# Minibinder design against a Bacteroidaceae outer membrane β-barrel protein

The binder covered a run of β-strands and adjoining loops toward the C-terminal end of the target sequence, which comes from a Bacteroidaceae outer membrane β-barrel protein and may represent one domain of it. All structures and outcomes below were computed from predicted interfaces, not measured.

Target: MKVETSNGTENFNNPILSFAWNNNFKLPLGISLDVDLGFDTPGDNENTKVEEGCWYANISLYKSFLKDRLSVQLKAYDLFNSYQAKSTVYSGNRLMTIKMEARRNISITLRYKFNAAKSKYKGTGAGDSQKNRM

Starting binder (94 residues): SELMIRFIFTDDGLIVLAIFYDDDGRVIKILFFYYDGKNYLYYYEGDEDDDDISADNFRHLPDGYSNDIDDDILNRIKYQAFYDDFYFYYYYNN

In silico complex, binder last:
């Protein structure tokens, strides 16, 4: 794709490549470990040039107790605080540079079942309301 | 029936949010925790529709107390907690 800029025509032909690796591991003591790794290359997306590559690692630990009446999830997004990206958007004769930084997010989720009724959730996916809104 | 609570922490291990969910996965209550440095001061109870997270809007803040957490930080934490999005944007023009 070619885009007019204040300096003439820019070519937007370099692809962005994304790599993701997701795995679950069963650890001793009934602990479930989820690992999500990702890496994005620099490149072009429409009128946007992504200037820098970035990577991230997300970790989740899950364990249930009391015959699945109590579950605990420990979650860290961007565990190494490494995810950042820099993009330049070309619009007409103007350009704008956008810098994106993720901040490491650490959370603990507790789930407790009363009266042993049938649960809507099993394990680490329970109660993430963001999924229901996106 | 079940109780589900999600706790969000700073890198220092201090709790900043406790989010309570109903059986349908909807947020019913949020506790916002405020500190002076590492010393806990108070909490504020709100919900996901509460746009007012500034310390200036806390009705029962005791005299002489201040909120050390920046409003921008609280908004990012609230956004991350609701949308599971760990990205924060800022930008500048060249």
């Amino acid at each position: 794709m070619k885009v007019e800029t204040s300096n003439g025509t820019e070519n937007f032909n370099n692809p962005i490549l994304s790599f993701a690796w997701n795995n679950n591991f069963k650890l001793p003591l009934g602990i479930s470990l989820d690992v999500d790794l990702g890496f994005d290359t620099p490149g072009d997306n429409e009128n946007t040039k992504v200037e820098e590559g970035c990577w991230y690692a997300n970790i989740s630990l899950y364990k249930s107790f009391l015959k699945d009446r109590l579950s605990v999830q420990l979650k860290a997004y961007d565990l190494f605080n490494s995810y950042q990206a820099k993009s330049t958007v070309y619009s007409g004769n103007r350009l704008m540079t956008i810098k994106m930084e993720a901040r490491r997010n650490i959370s603990i989720t507790l789930r407790y079942k009363f009266n042993a009724a049938k649960s809507k959730y099993k394990g680490t996916g329970a109660g993430d309301s963001q999924k229901n809104r996106m | 029936s079940e109780l589900m609570i999600r706790f969000i922490f700073t890198d220092d291990g201090l709790i900043v949010l406790a989010i309570f969910y109903d059986d349908d996965g909807r947020v019913i209550k949020i506790l916002f925790f405020y500190y002076d440095g590492k010393n806990y001061l108070y909490y504020y109870e709100g919900d996901e529709d509460d746009d007012d997270i500034s310390a200036d809007n806390f009705r029962h803040l005791p005299d002489g107390y201040s909120n050390d957490i920046d409003d921008d930080i609280l908004n990012r934490i609230k956004y991350q907690a609701f949308y599971d999005d760990f990205y924060f944007y800022y930008y500048y023009n060249n």

At the outset, binder strand 1 paired with the target strand spanning Ile106 to Phe114, while binder loop residues Asp84, Phe86 and Tyr87 met target Tyr77 and Tyr83. Each round made one or more binder swaps in the working design, the best so far, and was compared against it.

## Round 1

Ser1Gly ranked lower. At the tip of strand 1, serine had shared a backbone hydrogen bond with target Phe114. Glycine can make that bond too, but the variant could not be placed reliably, leaving the cause unclear.

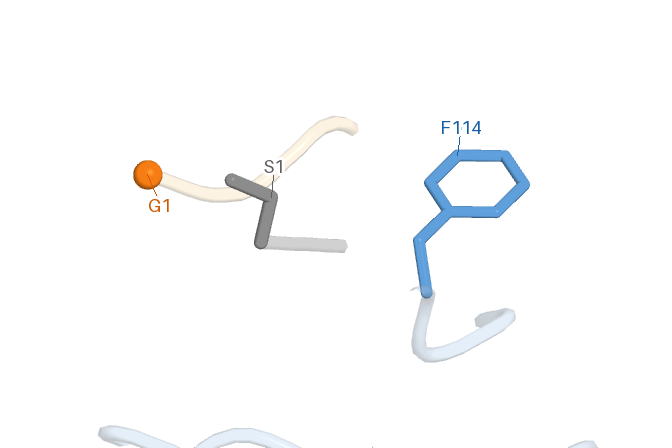
Ser1Gly overlaid on the earlier pose near target Phe114, with the old side chain gray, the new one orange and target residues blue. Dashes in these pictures mark polar contacts in a single prediction; only those that persist from model to model count as bonds in the text.

## Round 2

His60Gln underperformed in silico. The strand 5 histidine had no persistent partner on the target, and the variant's placement was uncertain, so the contacts offered no explanation.

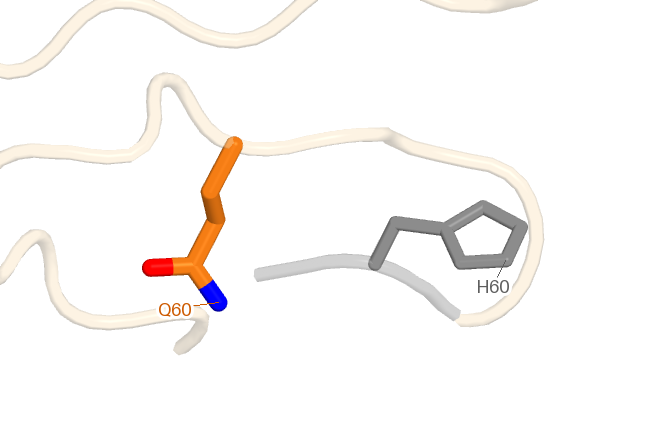
His60Gln overlaid on the earlier pose, with no target residue close enough to draw.

## Round 3

Arg6Ile sharply decreased predicted affinity. The strand 1 arginine had lain against target Ser107 and Thr109. A short, branched hydrocarbon may suit these hydroxyl-bearing neighbours poorly, though no dependable model emerged to show it.

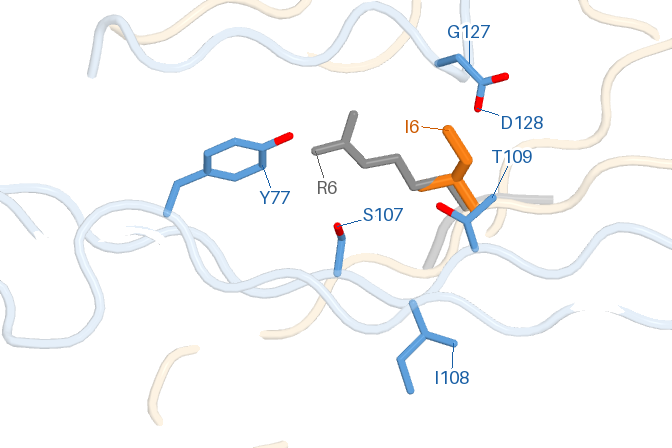
Arg6Ile with target Tyr77, Ser107, Ile108 and Thr109 among the residues drawn.

## Round 4

The predicted effect of Leu3Gln with Phe86Ile was negative. Leu3 in strand 1 had hydrogen-bonded to the target Tyr112 backbone and leaned on Phe114, while Phe86 in its loop rested against target Tyr77. Either swap could have weakened packing against an aromatic ring, but the resulting pose was unreliable.

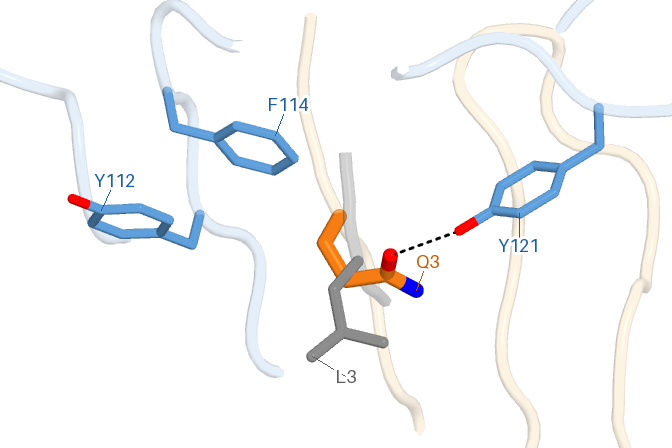
Leu3Gln with target Tyr112, Phe114 and Tyr121.

## Round 5

Val16Tyr ranked higher and entered the working design. Neither side chain at this strand 2 position held a lasting contact with the target. The binder repositioned, giving up its Met4 contact with target Arg111, its Arg6 contact with Thr109 and its Asp84 hydrogen bond to Tyr77. The benefit was presumably indirect, perhaps through the binder's own sheet.

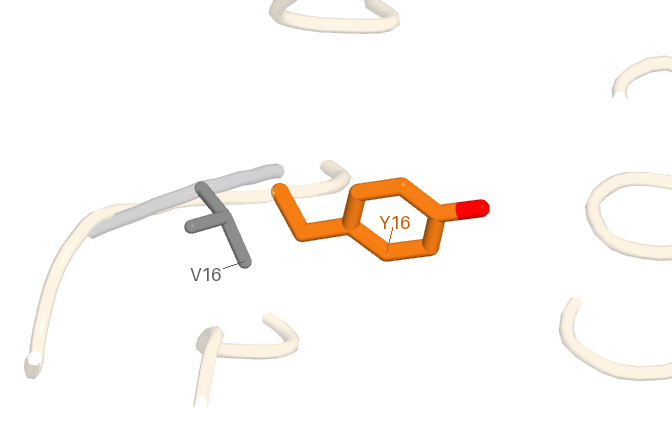
Val16Tyr, with no target residue close enough to draw.

## Round 6

Arg6Gln decreased predicted affinity. Glutamine touched target Ser107 just as arginine had, although the binder moved. Arginine's length or charge may have mattered in a way that this contact did not reveal.

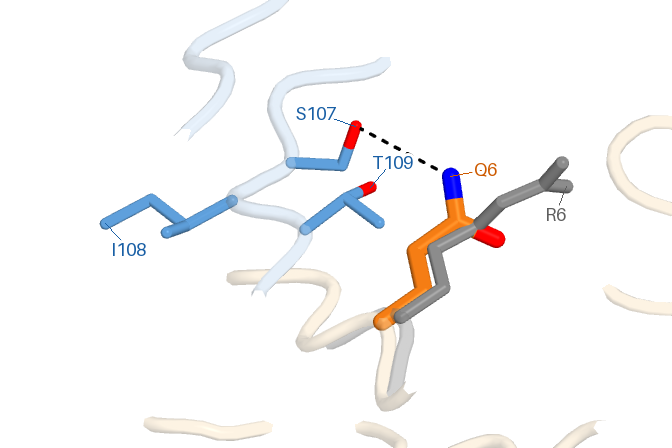
Arg6Gln with target Ser107, Ile108 and Thr109.

## Round 7

Arg6Gln, Tyr89Ala and Asn94Gln together underperformed in silico. Gln6 only grazed target Ser107 to Thr109. Removing the strand 6 ring at position 89 ended a contact with target Met100, and lengthening the terminal residue ended a hydrogen bond to Thr97. Binder Phe9 reached Ser107 in the altered pose. Since Arg6Gln had already ranked lower alone, the cost of the other swaps was unknown.

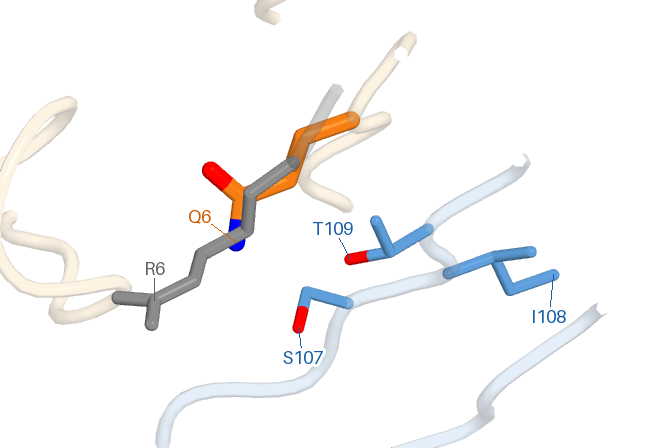
Arg6Gln in this variant, with target Ser107, Ile108 and Thr109.

## Round 8

Met4Phe, Phe7Leu and Phe86Asp left the ranking about the same and were not kept. In strand 1, position 4 traded target Thr109 for Arg111, while Leu7 kept the backbone bond to Ile108 and nestled against that residue instead of Leu110. Asp86 lost the ring's contacts with target Tyr77 and Asn105.

As the binder resettled, its Ser1 and Arg6 lost packing, but its Asp23 and Arg76 engaged target Arg111 and Arg103, respectively. Gains and losses may have cancelled.

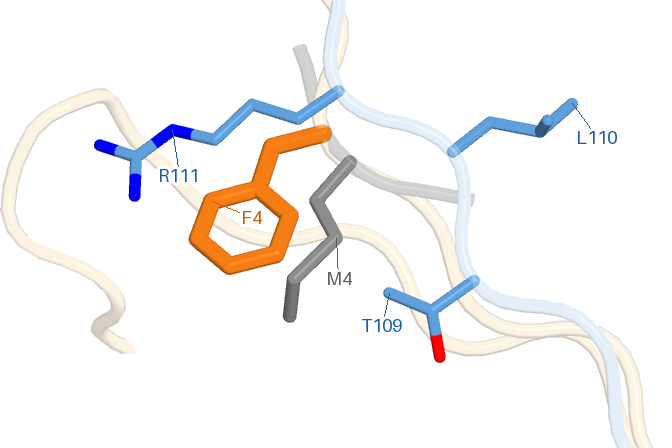
Met4Phe with target Thr109, Leu110 and Arg111.

## Round 9

Arg6Gln with Phe9Tyr ranked much lower. Arg6 had touched target Ser107, and Phe9 in strand 1 had bonded to the Ile106 backbone while covering Ile106 and Ile108. The drop exceeded that of Arg6Gln alone, suggesting that a hydroxyl fitted this greasy patch badly, though the variant had no trustworthy pose.

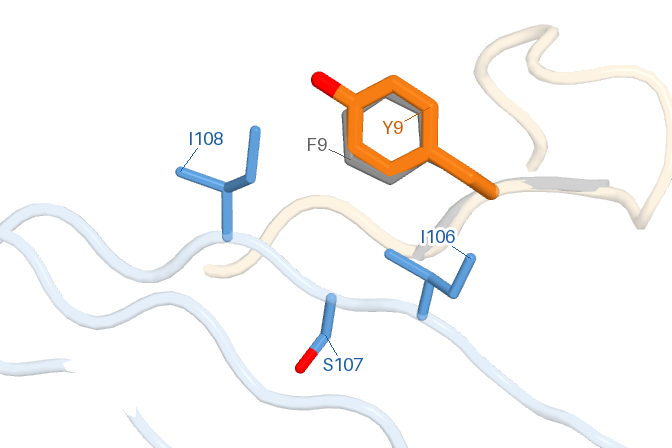
Phe9Tyr with target Ile106, Ser107 and Ile108.

## Round 10

The predicted effect of Arg26Tyr was neutral, and it was set aside. This loop position had been free of the target, whereas tyrosine reached target Asp128 and Gln130. The binder shifted, regaining its Asp84 bond to Tyr77 and losing its Arg6 contact with Ser107. Touching the target's polar, probably flexible tail brought no net benefit.

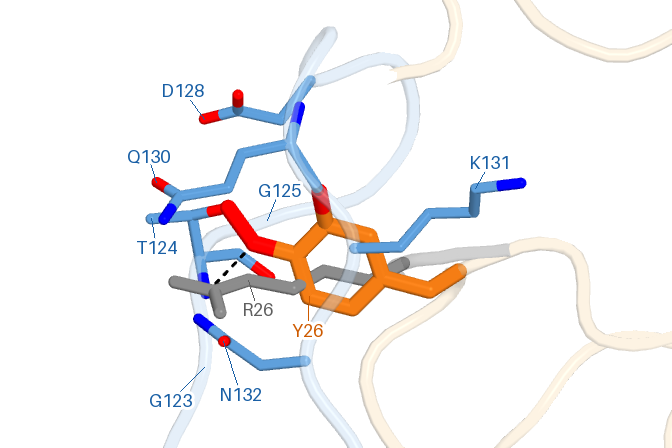
Arg26Tyr with target residues including Asp128, Gln130 and Lys131.

## Round 11

Leu3Glu with Asp23Lys had a strongly negative predicted effect. Leu3 had paired with target Tyr112 and rested on Phe114, while the loop residue Asp23 had no regular partner. A carboxylate would be a poor match for the Phe114 ring, but the pose was uncertain and the charge reversal at 23 could also have contributed.

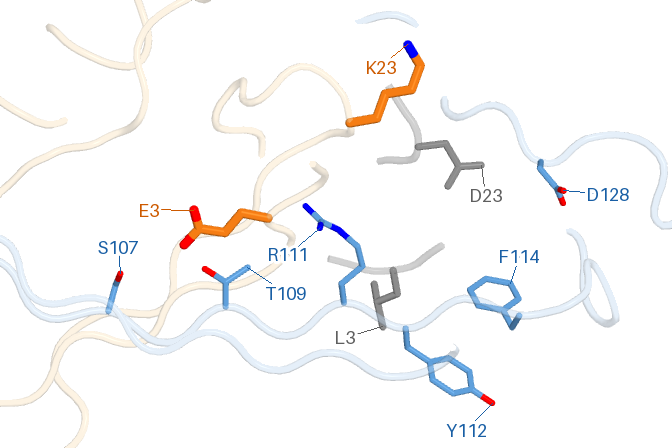
Leu3Glu and Asp23Lys overlaid on the earlier pose, with target residues including Arg111, Tyr112 and Phe114.

## Round 12

Ile28Phe with Phe88Met left predicted affinity essentially unchanged, and neither was retained. Position 28 in strand 3 stayed off the target. In the loop, Met88 preserved phenylalanine's backbone bond to target Glu101 and its contact with Arg103, and binder Tyr90 newly met Lys99. A flexible hydrophobic chain apparently could stand in for this ring.

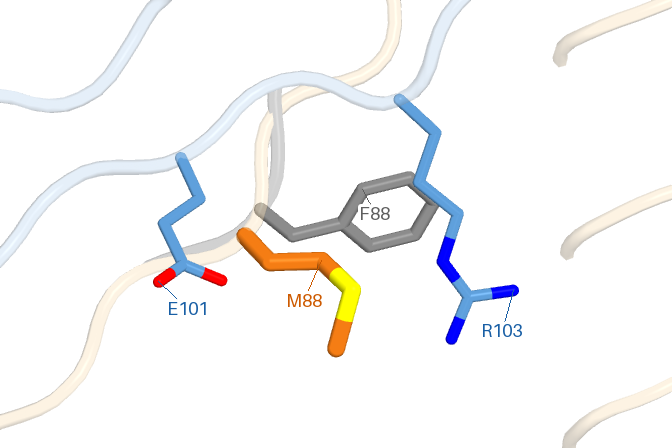
Phe88Met with target Glu101 and Arg103.

## Round 13

Asp22Leu, Glu45Ala and Asp51Tyr ranked lower as a set. They removed acids from strand 2, strand 4 and a loop, none engaging the target before or after. The binder moved, separating its Arg6 from target Ser107 and its Phe7 from Leu110, so any harm was probably indirect.

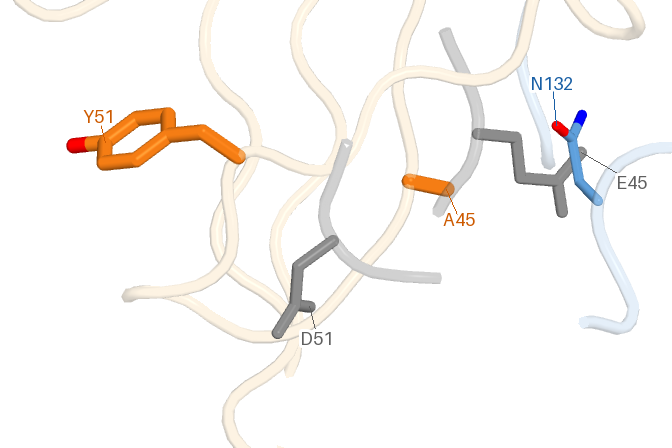
Asp51Tyr and Glu45Ala near target Asn132, with the old binder overlaid on the new pose.

## Round 14

Ile8Met with Asp51Pro increased predicted affinity, and both joined the working design. In strand 1, methionine skimmed target Asn105 to Ser107 as isoleucine had, and loop position 51 remained off the interface. In the adjusted pose, binder Tyr16 hydrogen-bonded to target Asn105, and Asp84 both bonded to and lay against Tyr77. Proline may have stiffened its loop, but neither swap was tested alone.

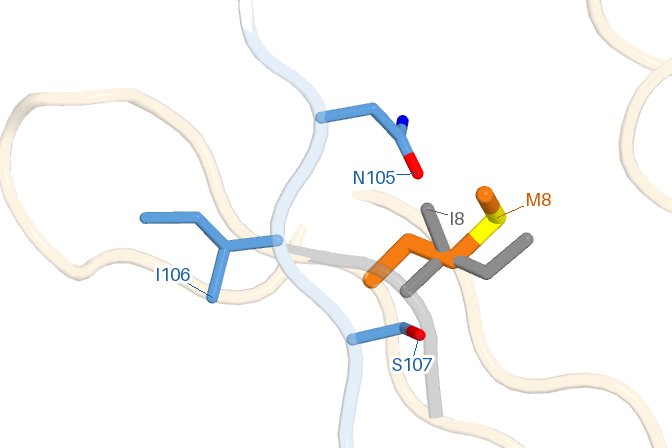
Ile8Met with target Asn105, Ile106 and Ser107.

## Round 15

Tyr83Trp, Phe88Arg and Tyr90Phe underperformed in silico. Binder loop position 83 stayed clear of the target. Phe88 had by now settled among target Tyr83, Met100 and Ala102, and Tyr90 in strand 6 against Met100. Neither replacement kept those contacts, and binder Phe86 also left target Tyr77, Asp78 and Ala102 as the pose changed. Placing a charge in this largely nonpolar patch was a plausible, unisolated cause.

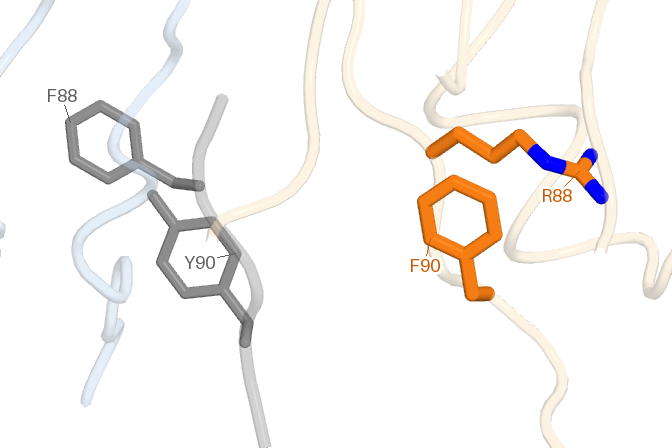
Phe88Arg and Tyr90Phe, with the old binder overlaid on the new pose and no target residue close enough to draw.

## Round 16

With Asp85Thr, predicted affinity decreased greatly. The loop aspartate had only brushed target Tyr77, and threonine made no lasting contact. The binder shifted so that its Tyr83 met target Arg103, but its Asp84 lost Tyr77 and its Phe86 lost Asp78. Aspartate often stabilises turns, and here it may have held its neighbours in position.

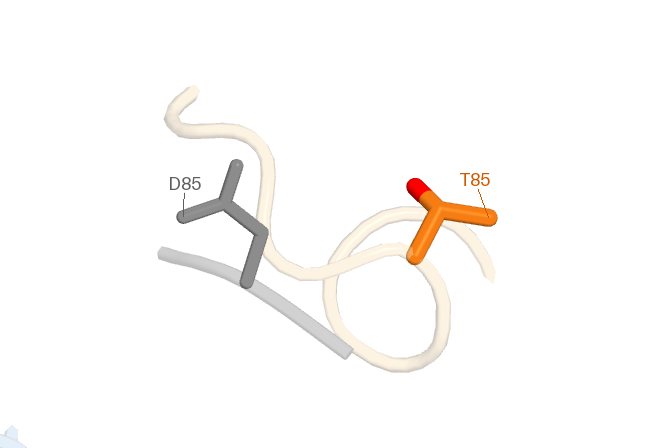
Asp85Thr, with the old binder overlaid on the new pose and no target residue close enough to draw.

## Round 17

Ile5Leu, Arg26Glu and Tyr90Glu ranked far lower. Leu5 maintained strand 1's backbone bond to target Leu110, and loop position 26 stayed unengaged. Glu90 lost the ring's contact with target Met100, a poor partner for an acid. With the binder displaced, its Phe7 left Leu110 and its Phe86 left Asp78 and Ala102. The blame could not be assigned to one swap.

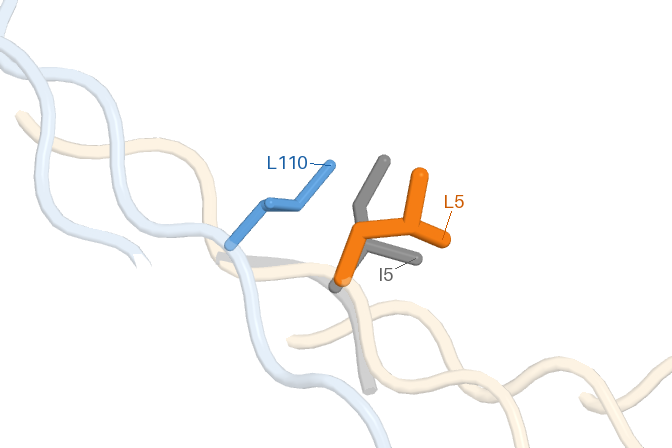
Ile5Leu with target Leu110.

## Round 18

Ser1Gly, Leu41Ala and Phe82Lys outperformed the working design in silico and were carried forward. Gly1 kept the backbone bond to target Phe114 without serine's packing. Position 41 in strand 4 stayed off the target, and helix 1 position 82 lost a faint touch on target Ala126. Binder Glu2, Arg6 and Tyr16 also lost contacts with Lys113, Ser107 and Asn105, respectively.

These losses did not explain the gain. Ser1Gly had ranked lower in round 1, so its effect may have depended on the surrounding sequence or been outweighed here.

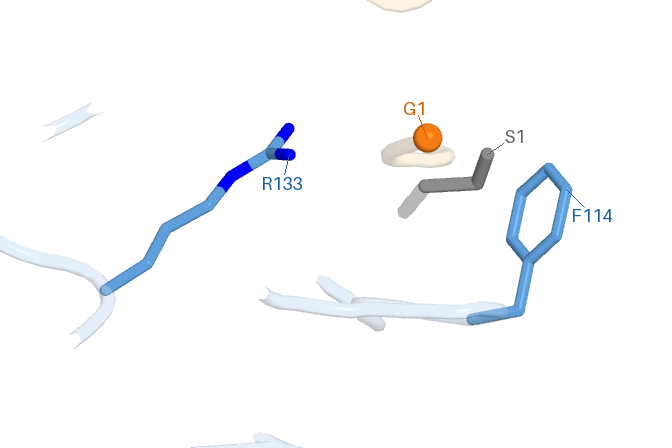
Ser1Gly with target Phe114 and Arg133.

## Round 19

The predicted effect of Gly1Asp, Phe7Val and Tyr89Gly was strongly negative. Gly1, Phe7 and Tyr89 had made backbone bonds to target Phe114, Ile108 and Glu101, and the rings had lain against Leu110 and Arg103, respectively. Shrinking the rings may have removed packing, and glycine may have loosened strand 6, but the complex could not be modelled with confidence.

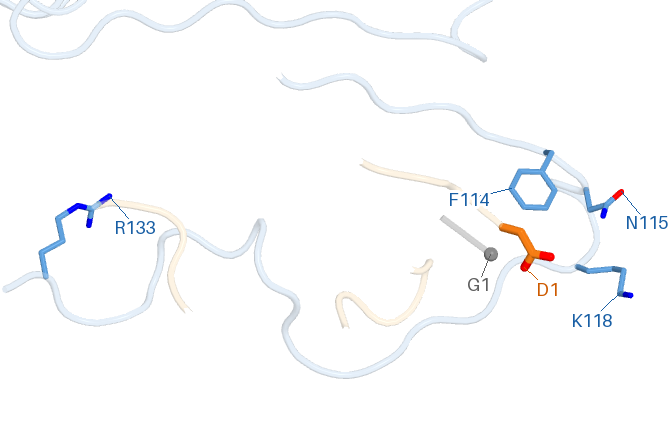
Gly1Asp with target Phe114, Asn115, Lys118 and Arg133.

## The final design

The round 18 design was the best overall, ranking far above the start with a confidently predicted interface. It carried Ser1Gly, Ile8Met, Val16Tyr, Leu41Ala, Asp51Pro and Phe82Lys.

Final binder: GELMIRFMFTDDGLIYLAIFYDDDGRVIKILFFYYDGKNYAYYYEGDEDDPDISADNFRHLPDGYSNDIDDDILNRIKYQAKYDDFYFYYYYNN

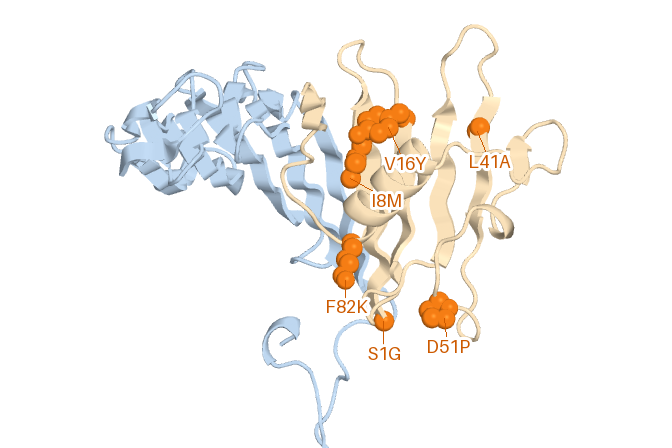
The final complex, with the target pale blue, the binder pale orange and side chains that differ from the start as orange spheres.

## What this target wants from a binder

The predictions favored pairing with two target strands. Binder positions 1, 3, 5, 7 and 9 made backbone bonds along target Phe114 to Ile106, while positions 89, 91 and 93 paired with Glu101, Lys99 and Thr97.

Hydrophobic side chains were favored at 7 and 9, facing target Leu110, Ile108 and Ile106, and at 88 and 90, around Met100. Phe86 sat in a broad patch including target Tyr56, Tyr77 and Tyr83, although an earlier design tolerated its replacement. Tyrosines at 89, 91 and 92 extended the packing, with Tyr91 also hydrogen-bonding to Glu101 and Arg103. Acids at 2, 11 and 84 complemented target Arg111, Arg104 and Lys75.

The models also favored tyrosine at 16, arginine at 6 and aspartate at 85, though none had a firm contact in the final complex. They argued against polar replacements at 3, a hydroxyl at 9, charges at 88 or 90, and very small residues at 89, with the caveat that each of these was tested only alongside other swaps.